Q: The target is a YolD-like family protein from Paenibacillus, with this sequence: MYAVPKPGKKTKSSRPSRDDFELQELAEKLEEAKESNARLNLTVWRMPEQVQGTIDKLDPGTQRVHIQTRFDGMLKVPFIDILSAERVE

The starting binder is a nanobody: EVQLVESGGGVVQPGGSLRLSCAASGSISSIYYRAWYRQAPGKQRELVALISSSGSTRSADSVKGRFTISRVNAKDTVYLQMNSLRPEDTALYYCYMLADEGDDYPVYWGQGTLVTVSS

Predicted starting complex, target first:
Amino acid sequence: MYAVPKPGKKTKSSRPSRDDFELQELAEKLEEAKESNARLNLTVWRMPEQVQGTIDKLDPGTQRVHIQTRFDGMLKVPFIDILSAERVE
Amino acid sequence: EVQLVESGGGVVQPGGSLRLSCAASGSISSIYYRAWYRQAPGKQRELVALISSSGSTRSADSVKGRFTISRVNAKDTVYLQMNSLRPEDTALYYCYMLADEGDDYPVYWGQGTLVTVSS
């Protein structure tokens, strides 16, 4: 008999830590991609798969990055949850 | 507290069909993704299919053409139609939802519903 996980409550898990240099490098990469309208493949903490899209806005008021996806609409993700970003093209 | 409840699992013969259902016990705002995962004994949990808030769908190569994920508009539900079932589809199937509730991307998991494909 399979072990059954507990009923569906919010689960806490640790976001991978990054130092200030890594976060600054990420921010610069995202800003460059926004300016060039480059397509990115982003790894976002706890999302079911990588997010592919362009950067619409880096919003300092909400600390969210607005990502325009081709099929999944606009995603507004916390900057700190973006674990990596790579150019697709 | 919101809970996800799966149903529809069972024992079927190879080539058979099952339809899994999942509903939230309360309201979840701004669901970005709904998905089904599965875990067979001794294996890692794997994504089977997902559907986005826009209605777009994707599925694992191992189930393409056989499994279809769907949802009902304006409800916190997700379904998995499983056709042409094979013994390797035997697993505990989990419902998953990722939401945006302001300060985090909360992840909701169901308890799982068992699917056994055997003669």

Where do they meet?

A: The site includes target loop residues Arg46 to Glu49, Phe71 and Asp72, strand residues Arg64 and Leu75 to Pro78, and helix residue Asp81. The binder's CDR1 and CDR2 loops gather around target Asp72, while CDR3 spans target Arg46 and Arg64. Numbering is sequential along each chain, with no antibody scheme. All structures and binding effects here are predicted, not measured.

Q: With the starting binder as our template, in what direction, if any, would mutating its Tyr96 to His move binding?

A: Downward, by prediction. Tyr96, in CDR3, hydrogen-bonds to the backbone of target Arg46 and rests against target Pro48. The mutant has no reliable placement on the target. Histidine is shorter, so it may be unable to reach that backbone.

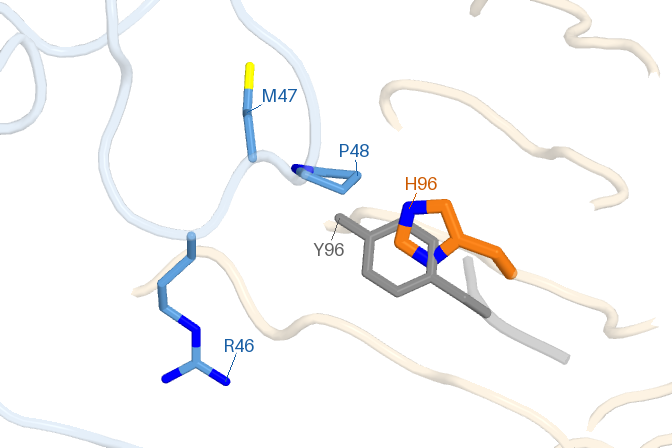
Binder Tyr96 to His, with the old side chain gray, the new one orange, and target Arg46, Met47 and Pro48 blue. These views use one predicted model apiece and draw its polar contacts as dashes; the text follows the consensus of the predictions, so the two can differ.

Q: Which direction does binding move with Ala99 to Ile?

A: Nowhere much; predicted binding stays about flat. Neither side chain at this CDR3 position keeps a steady contact with the target. Binder Leu50 loses touch with target Glu49, at no apparent cost. The template keeps alanine.

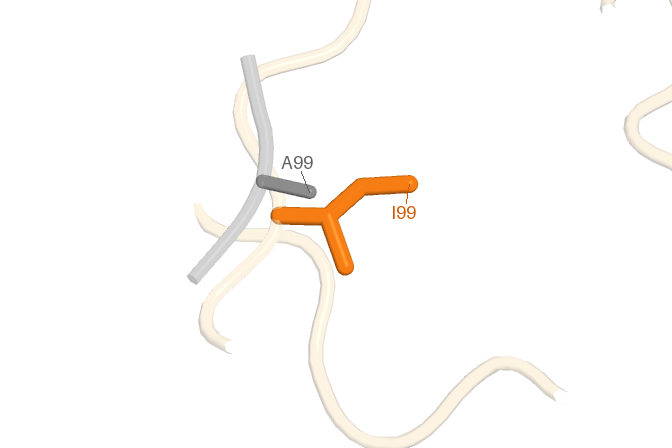
Binder Ala99 to Ile, with no target residue near enough to draw.

Q: If the Tyr105 to Lys mutant were made, would it lose grip?

A: Yes, its grip is expected to loosen. Tyr105, in CDR3, lies against target Pro78, hydrogen-bonds to the backbone of target Lys76, and uses its own backbone to bond with target Arg46. The mutant's position is uncertain. Losing the ring and adding positive charge near basic residues could both hurt.

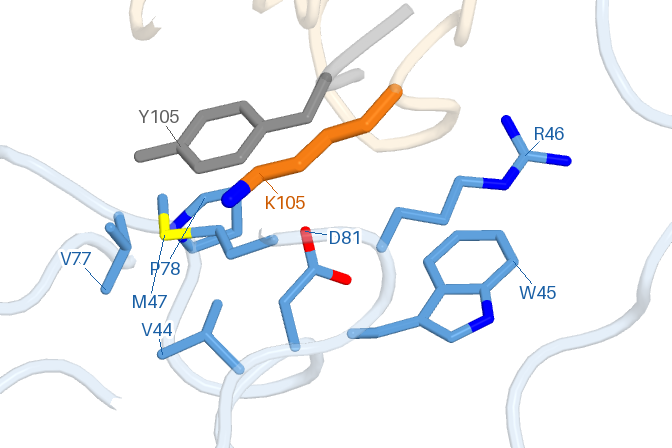
Binder Tyr105 to Lys, among target residues including Arg46, Met47, Val77 and Pro78.

Q: In what direction, if any, would Tyr33 to His move binding?

A: Downward, in the model. Tyr33, in CDR1, sits against target Pro48 and Asp72 and hydrogen-bonds to the latter. No dependable complex emerges with histidine, whose smaller ring perhaps cannot do both jobs at once.

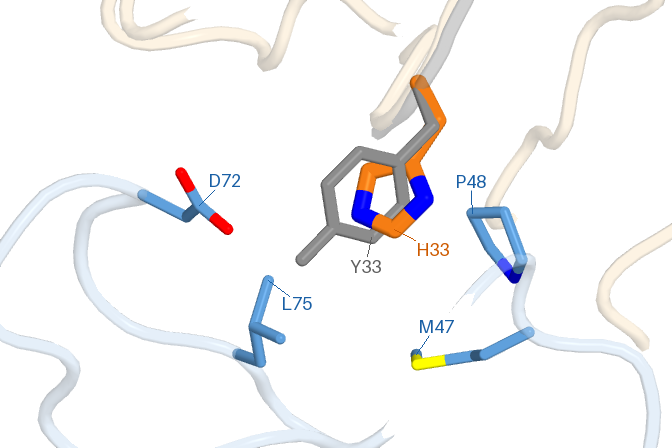
Binder Tyr33 to His, overlaid on the template's pose, with target Met47, Pro48, Asp72 and Leu75.

Q: Which way does binding move with Asp100 to Trp?

A: It is predicted to fall. Asp100, in CDR3, forms a salt bridge with target Arg64, which a bulky, neutral tryptophan cannot make. That loss is a plausible cause, though the mutant's placement is too uncertain to reveal new contacts.

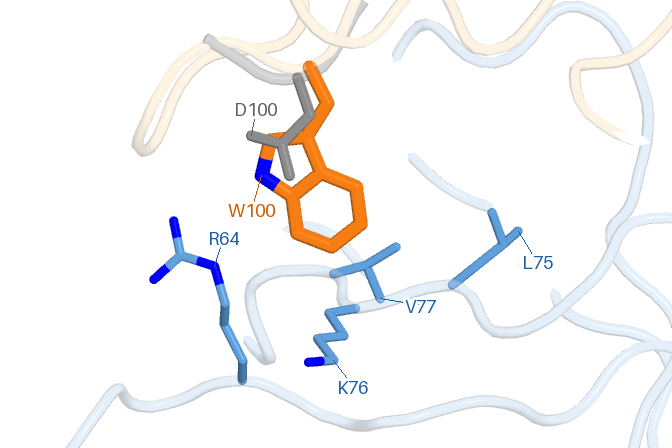
Binder Asp100 to Trp, with target Arg64, Leu75, Lys76 and Val77.

Q: Would an Asp103 to Ser mutant lose grip?

A: No, its computed grip stays about the same, and the template is unchanged. Asp103, in CDR3, only grazes target Arg64, and serine has no lasting contact. This charge appears dispensable, unlike that of nearby binder Asp100.

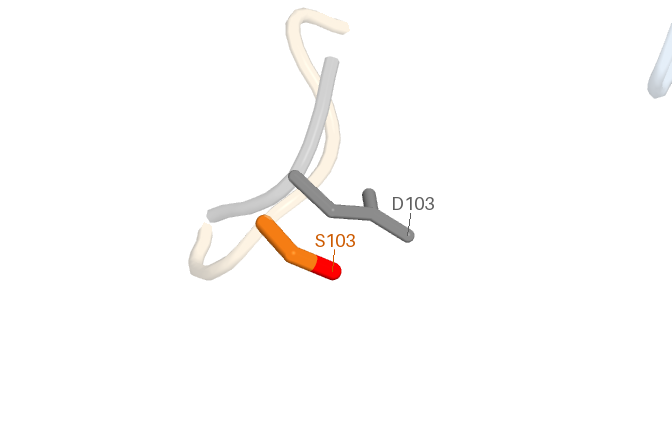
Binder Asp103 to Ser, with no target residue within drawing range.

Q: In what direction, if any, would Tyr96 to Trp move binding?

A: Downward, the prediction says. Tyrosine's contacts with target Arg46 and Pro48 give way to an ill-defined complex. Tryptophan is aromatic but wider and lacks the hydroxyl, so together with histidine it suggests that a ring alone is insufficient.

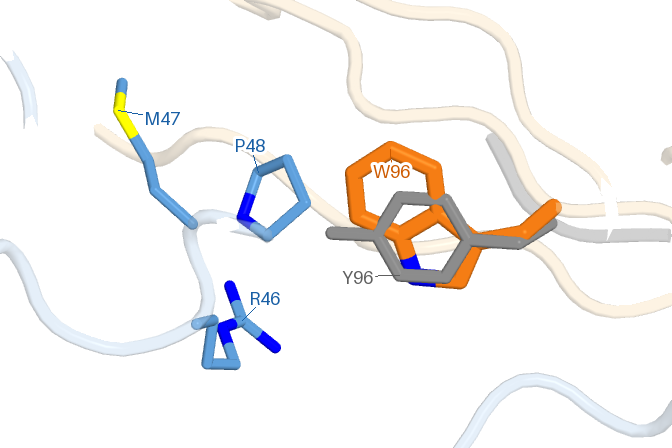
Binder Tyr96 to Trp, beside target Arg46, Met47 and Pro48.

Q: Which direction does binding move with Tyr108 to Gln?

A: Modelled binding drops. Tyr108, in CDR3, merely brushes target Gly8, yet the mutant cannot be placed with confidence. So slight a contact does not explain the result.

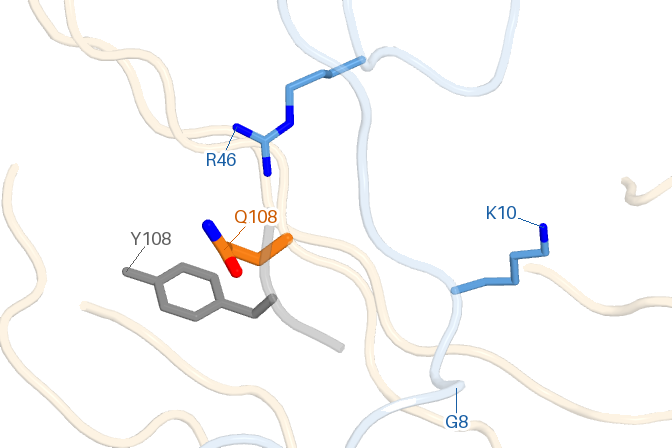
Binder Tyr108 to Gln, with target Gly8, Lys10 and Arg46.

Q: If the Asp100 to Val mutant were made, would it lose grip?

A: Yes, a looser grip is predicted, with no well-defined arrangement on the target. Valine is close to aspartate in size, which points to the missing salt bridge with target Arg64 as the problem it shares with tryptophan.

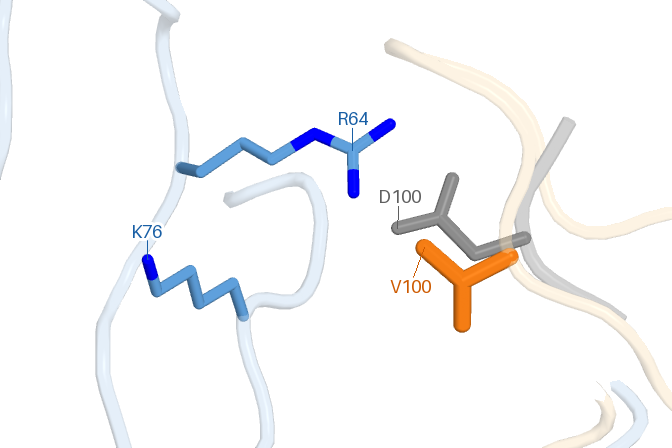
Binder Asp100 to Val, overlaid on the template's pose, with target Arg64 and Lys76.

Q: In what direction, if any, would Tyr32 to Val move binding?

A: Upward, by a large predicted margin, and this mutant becomes the template. Tyr32, in CDR1, leans on target Leu75 and hydrogen-bonds to the backbone of target Lys76. Valine only skims Leu75, the binder shifts, and binder Asp104 loses its salt bridge with target Arg46. Those losses do not explain a gain; possibly the smaller side chain lets the rest of the interface settle better.

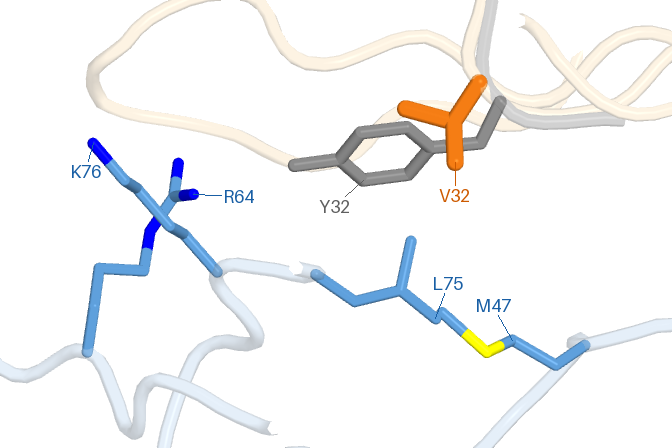
Binder Tyr32 to Val, with target Met47, Arg64, Leu75 and Lys76.

Q: On the Val32 template, which direction does binding move with Asp100 to Arg?

A: Steeply downward, as computed. The salt bridge with target Arg64 is no longer possible, and the mutant finds no convincing placement. Reversing the charge probably turns attraction into repulsion.

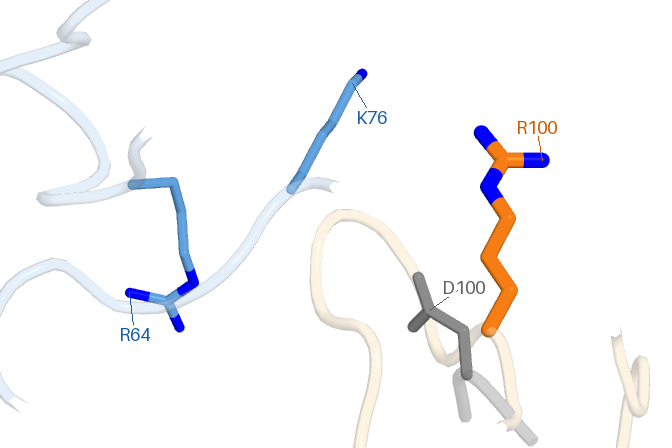
Binder Asp100 to Arg, with target Arg64 and Lys76.

Q: Would a Tyr96 to Val mutant lose grip?

A: Yes, its predicted grip loosens greatly, and where it would sit is unclear. Valine has no hydroxyl to offer the backbone of target Arg46 and is probably too short to cover target Pro48 as tyrosine does.

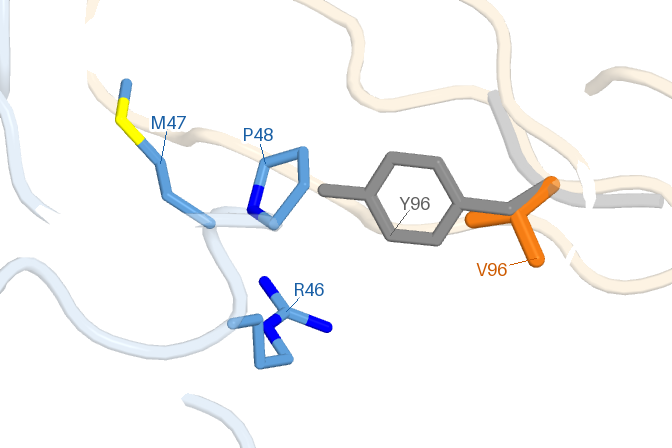
Binder Tyr96 to Val, overlaid on the template's pose, with target Arg46, Met47 and Pro48.

Q: In what direction, if any, would Gly102 to Asp move binding?

A: No real direction; it is expected to stay put, so glycine remains. This CDR3 position hydrogen-bonds to target Arg64 through its backbone, and aspartate preserves that bond without adding a salt bridge. Binder Tyr33 loses contact with target Leu75, and binder Tyr105 with target Arg64, with little net effect.

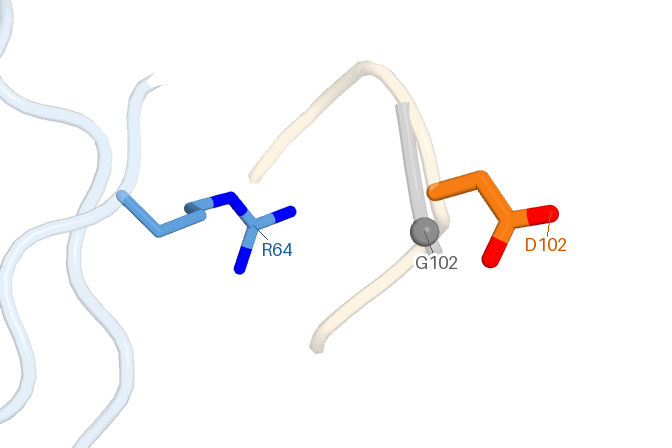
Binder Gly102 to Asp, beside target Arg64.

Q: Which way does binding move with Pro106 to Val?

A: Sharply upward in the prediction, so Val106 joins Val32 in the template. Pro106, in CDR3, makes only glancing contact with target Arg46, and valine has no steady partner. Binder Tyr105 comes off target Arg64, while binder Asp104 ends up near the like-charged target Asp81. These contacts do not account for the gain. Removing proline's backbone constraint may let the loop take a more suitable shape.

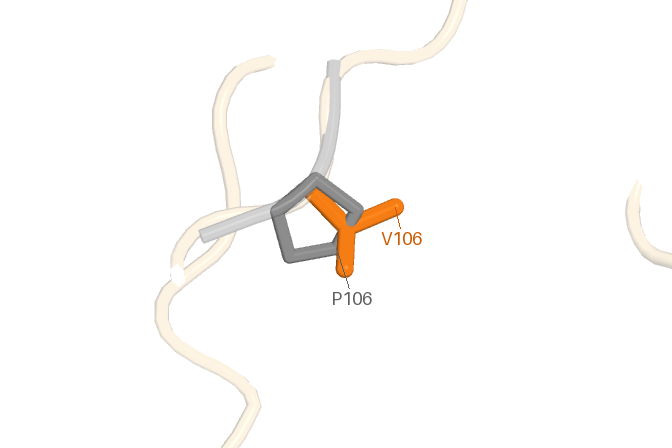
Binder Pro106 to Val, with the earlier binder overlaid on the mutant's pose and no target residue near enough to draw.

Q: If Val107 to Asp were made on that template, would it lose grip?

A: Yes, its modelled grip loosens. Val107, in CDR3, rests against target Arg46, and aspartate makes a salt bridge there instead. The binder shifts: its Tyr33 bonds to the backbone of target Arg46, its Leu98 meets that arginine, and its Ser54 bonds to target Asp72. However, that aspartate loses its hydrogen bond with binder Tyr33 and its packing with binder Tyr33 and Ser52. The new contacts seem not to repay that disruption.

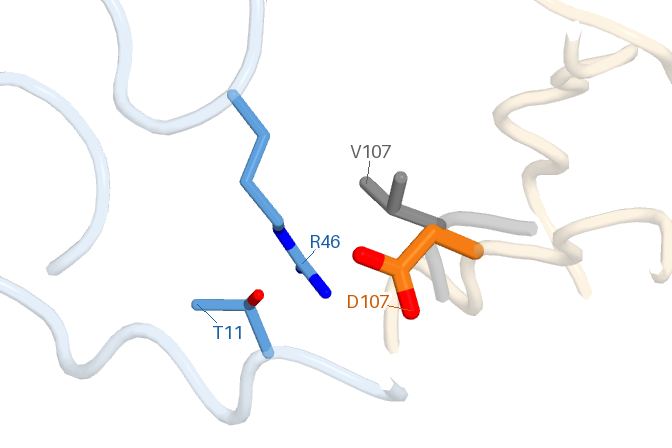
Binder Val107 to Asp, with target Thr11 and Arg46.

Q: In what direction, if any, would Asp100 to Asn move binding?

A: Far downward, by prediction, leaving no trustworthy picture of the complex. Asparagine nearly matches aspartate's shape but is neutral, making this the clearest sign that the charge pairing with target Arg64 matters.

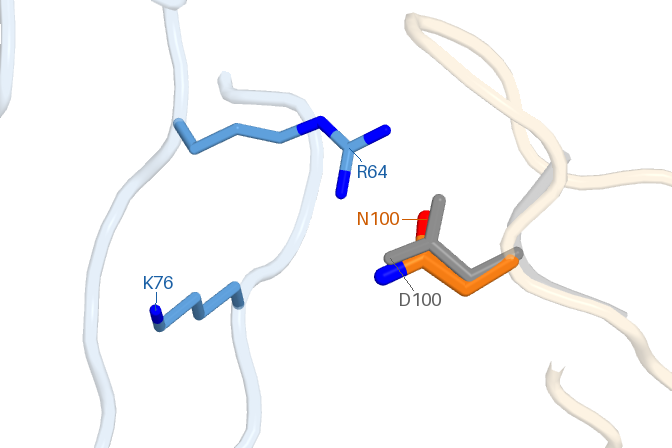
Binder Asp100 to Asn, overlaid on the template's pose, with target Arg64 and Lys76.

Q: Which direction does binding move with Tyr96 to Ser?

A: Computed binding falls a long way. Serine keeps neither tyrosine's bond to the target Arg46 backbone nor its contact with target Pro48. The binder shifts, its Tyr37 engaging target Glu49 and its Tyr105 settling against target Lys76, while its Tyr33 lets go of target Met47 and Asp72. A hydroxyl apparently needs the ring's reach to be useful here.

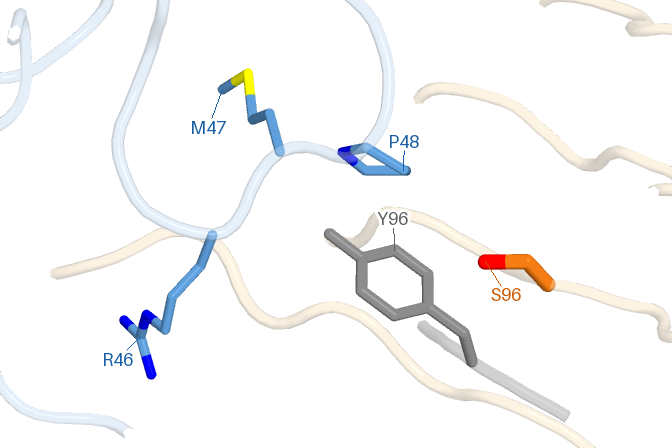
Binder Tyr96 to Ser, with target Arg46, Met47 and Pro48.

Q: Which design comes out best overall?

A: The one carrying Tyr32 to Val and Pro106 to Val. It is predicted to bind far better than the starting nanobody, and its interface is modelled with confidence.

Its sequence is: EVQLVESGGGVVQPGGSLRLSCAASGSISSIVYRAWYRQAPGKQRELVALISSSGSTRSADSVKGRFTISRVNAKDTVYLQMNSLRPEDTALYYCYMLADEGDDYVVYWGQGTLVTVSS

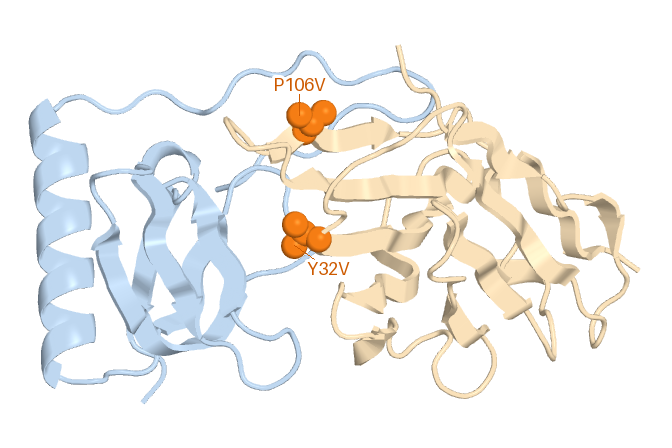
The whole final complex, with the target pale blue, the binder pale orange, and binder Val32 and Val106 side chains as orange spheres.

Q: What does this target want from a binder?

A: The predictions favor tyrosines that combine packing with hydrogen bonding: binder Tyr33 at target Pro48 and Asp72, binder Tyr96 at target Arg46 and Pro48, and binder Tyr105 along target Lys76 to Pro78. They also favor a negative charge, binder Asp100, opposite target Arg64.

In CDR2, binder Ser52, Ser54, Ser56 and Arg58 supply polar partners for target Glu49, Phe71 and Asp72, while binder Leu47, Leu50 and Leu98 cover the patch around target Met47 and Pro48. None of these is mutated, so their importance is inferred from contacts alone.

Valine is favored over tyrosine at binder position 32 and over proline at 106, although neither valine makes much contact. The predictions argue against replacing binder Tyr33, Tyr96 or Tyr105, neutralizing or reversing Asp100, changing Tyr108 to Gln, or trading Val107's packing for a salt bridge that moves the binder.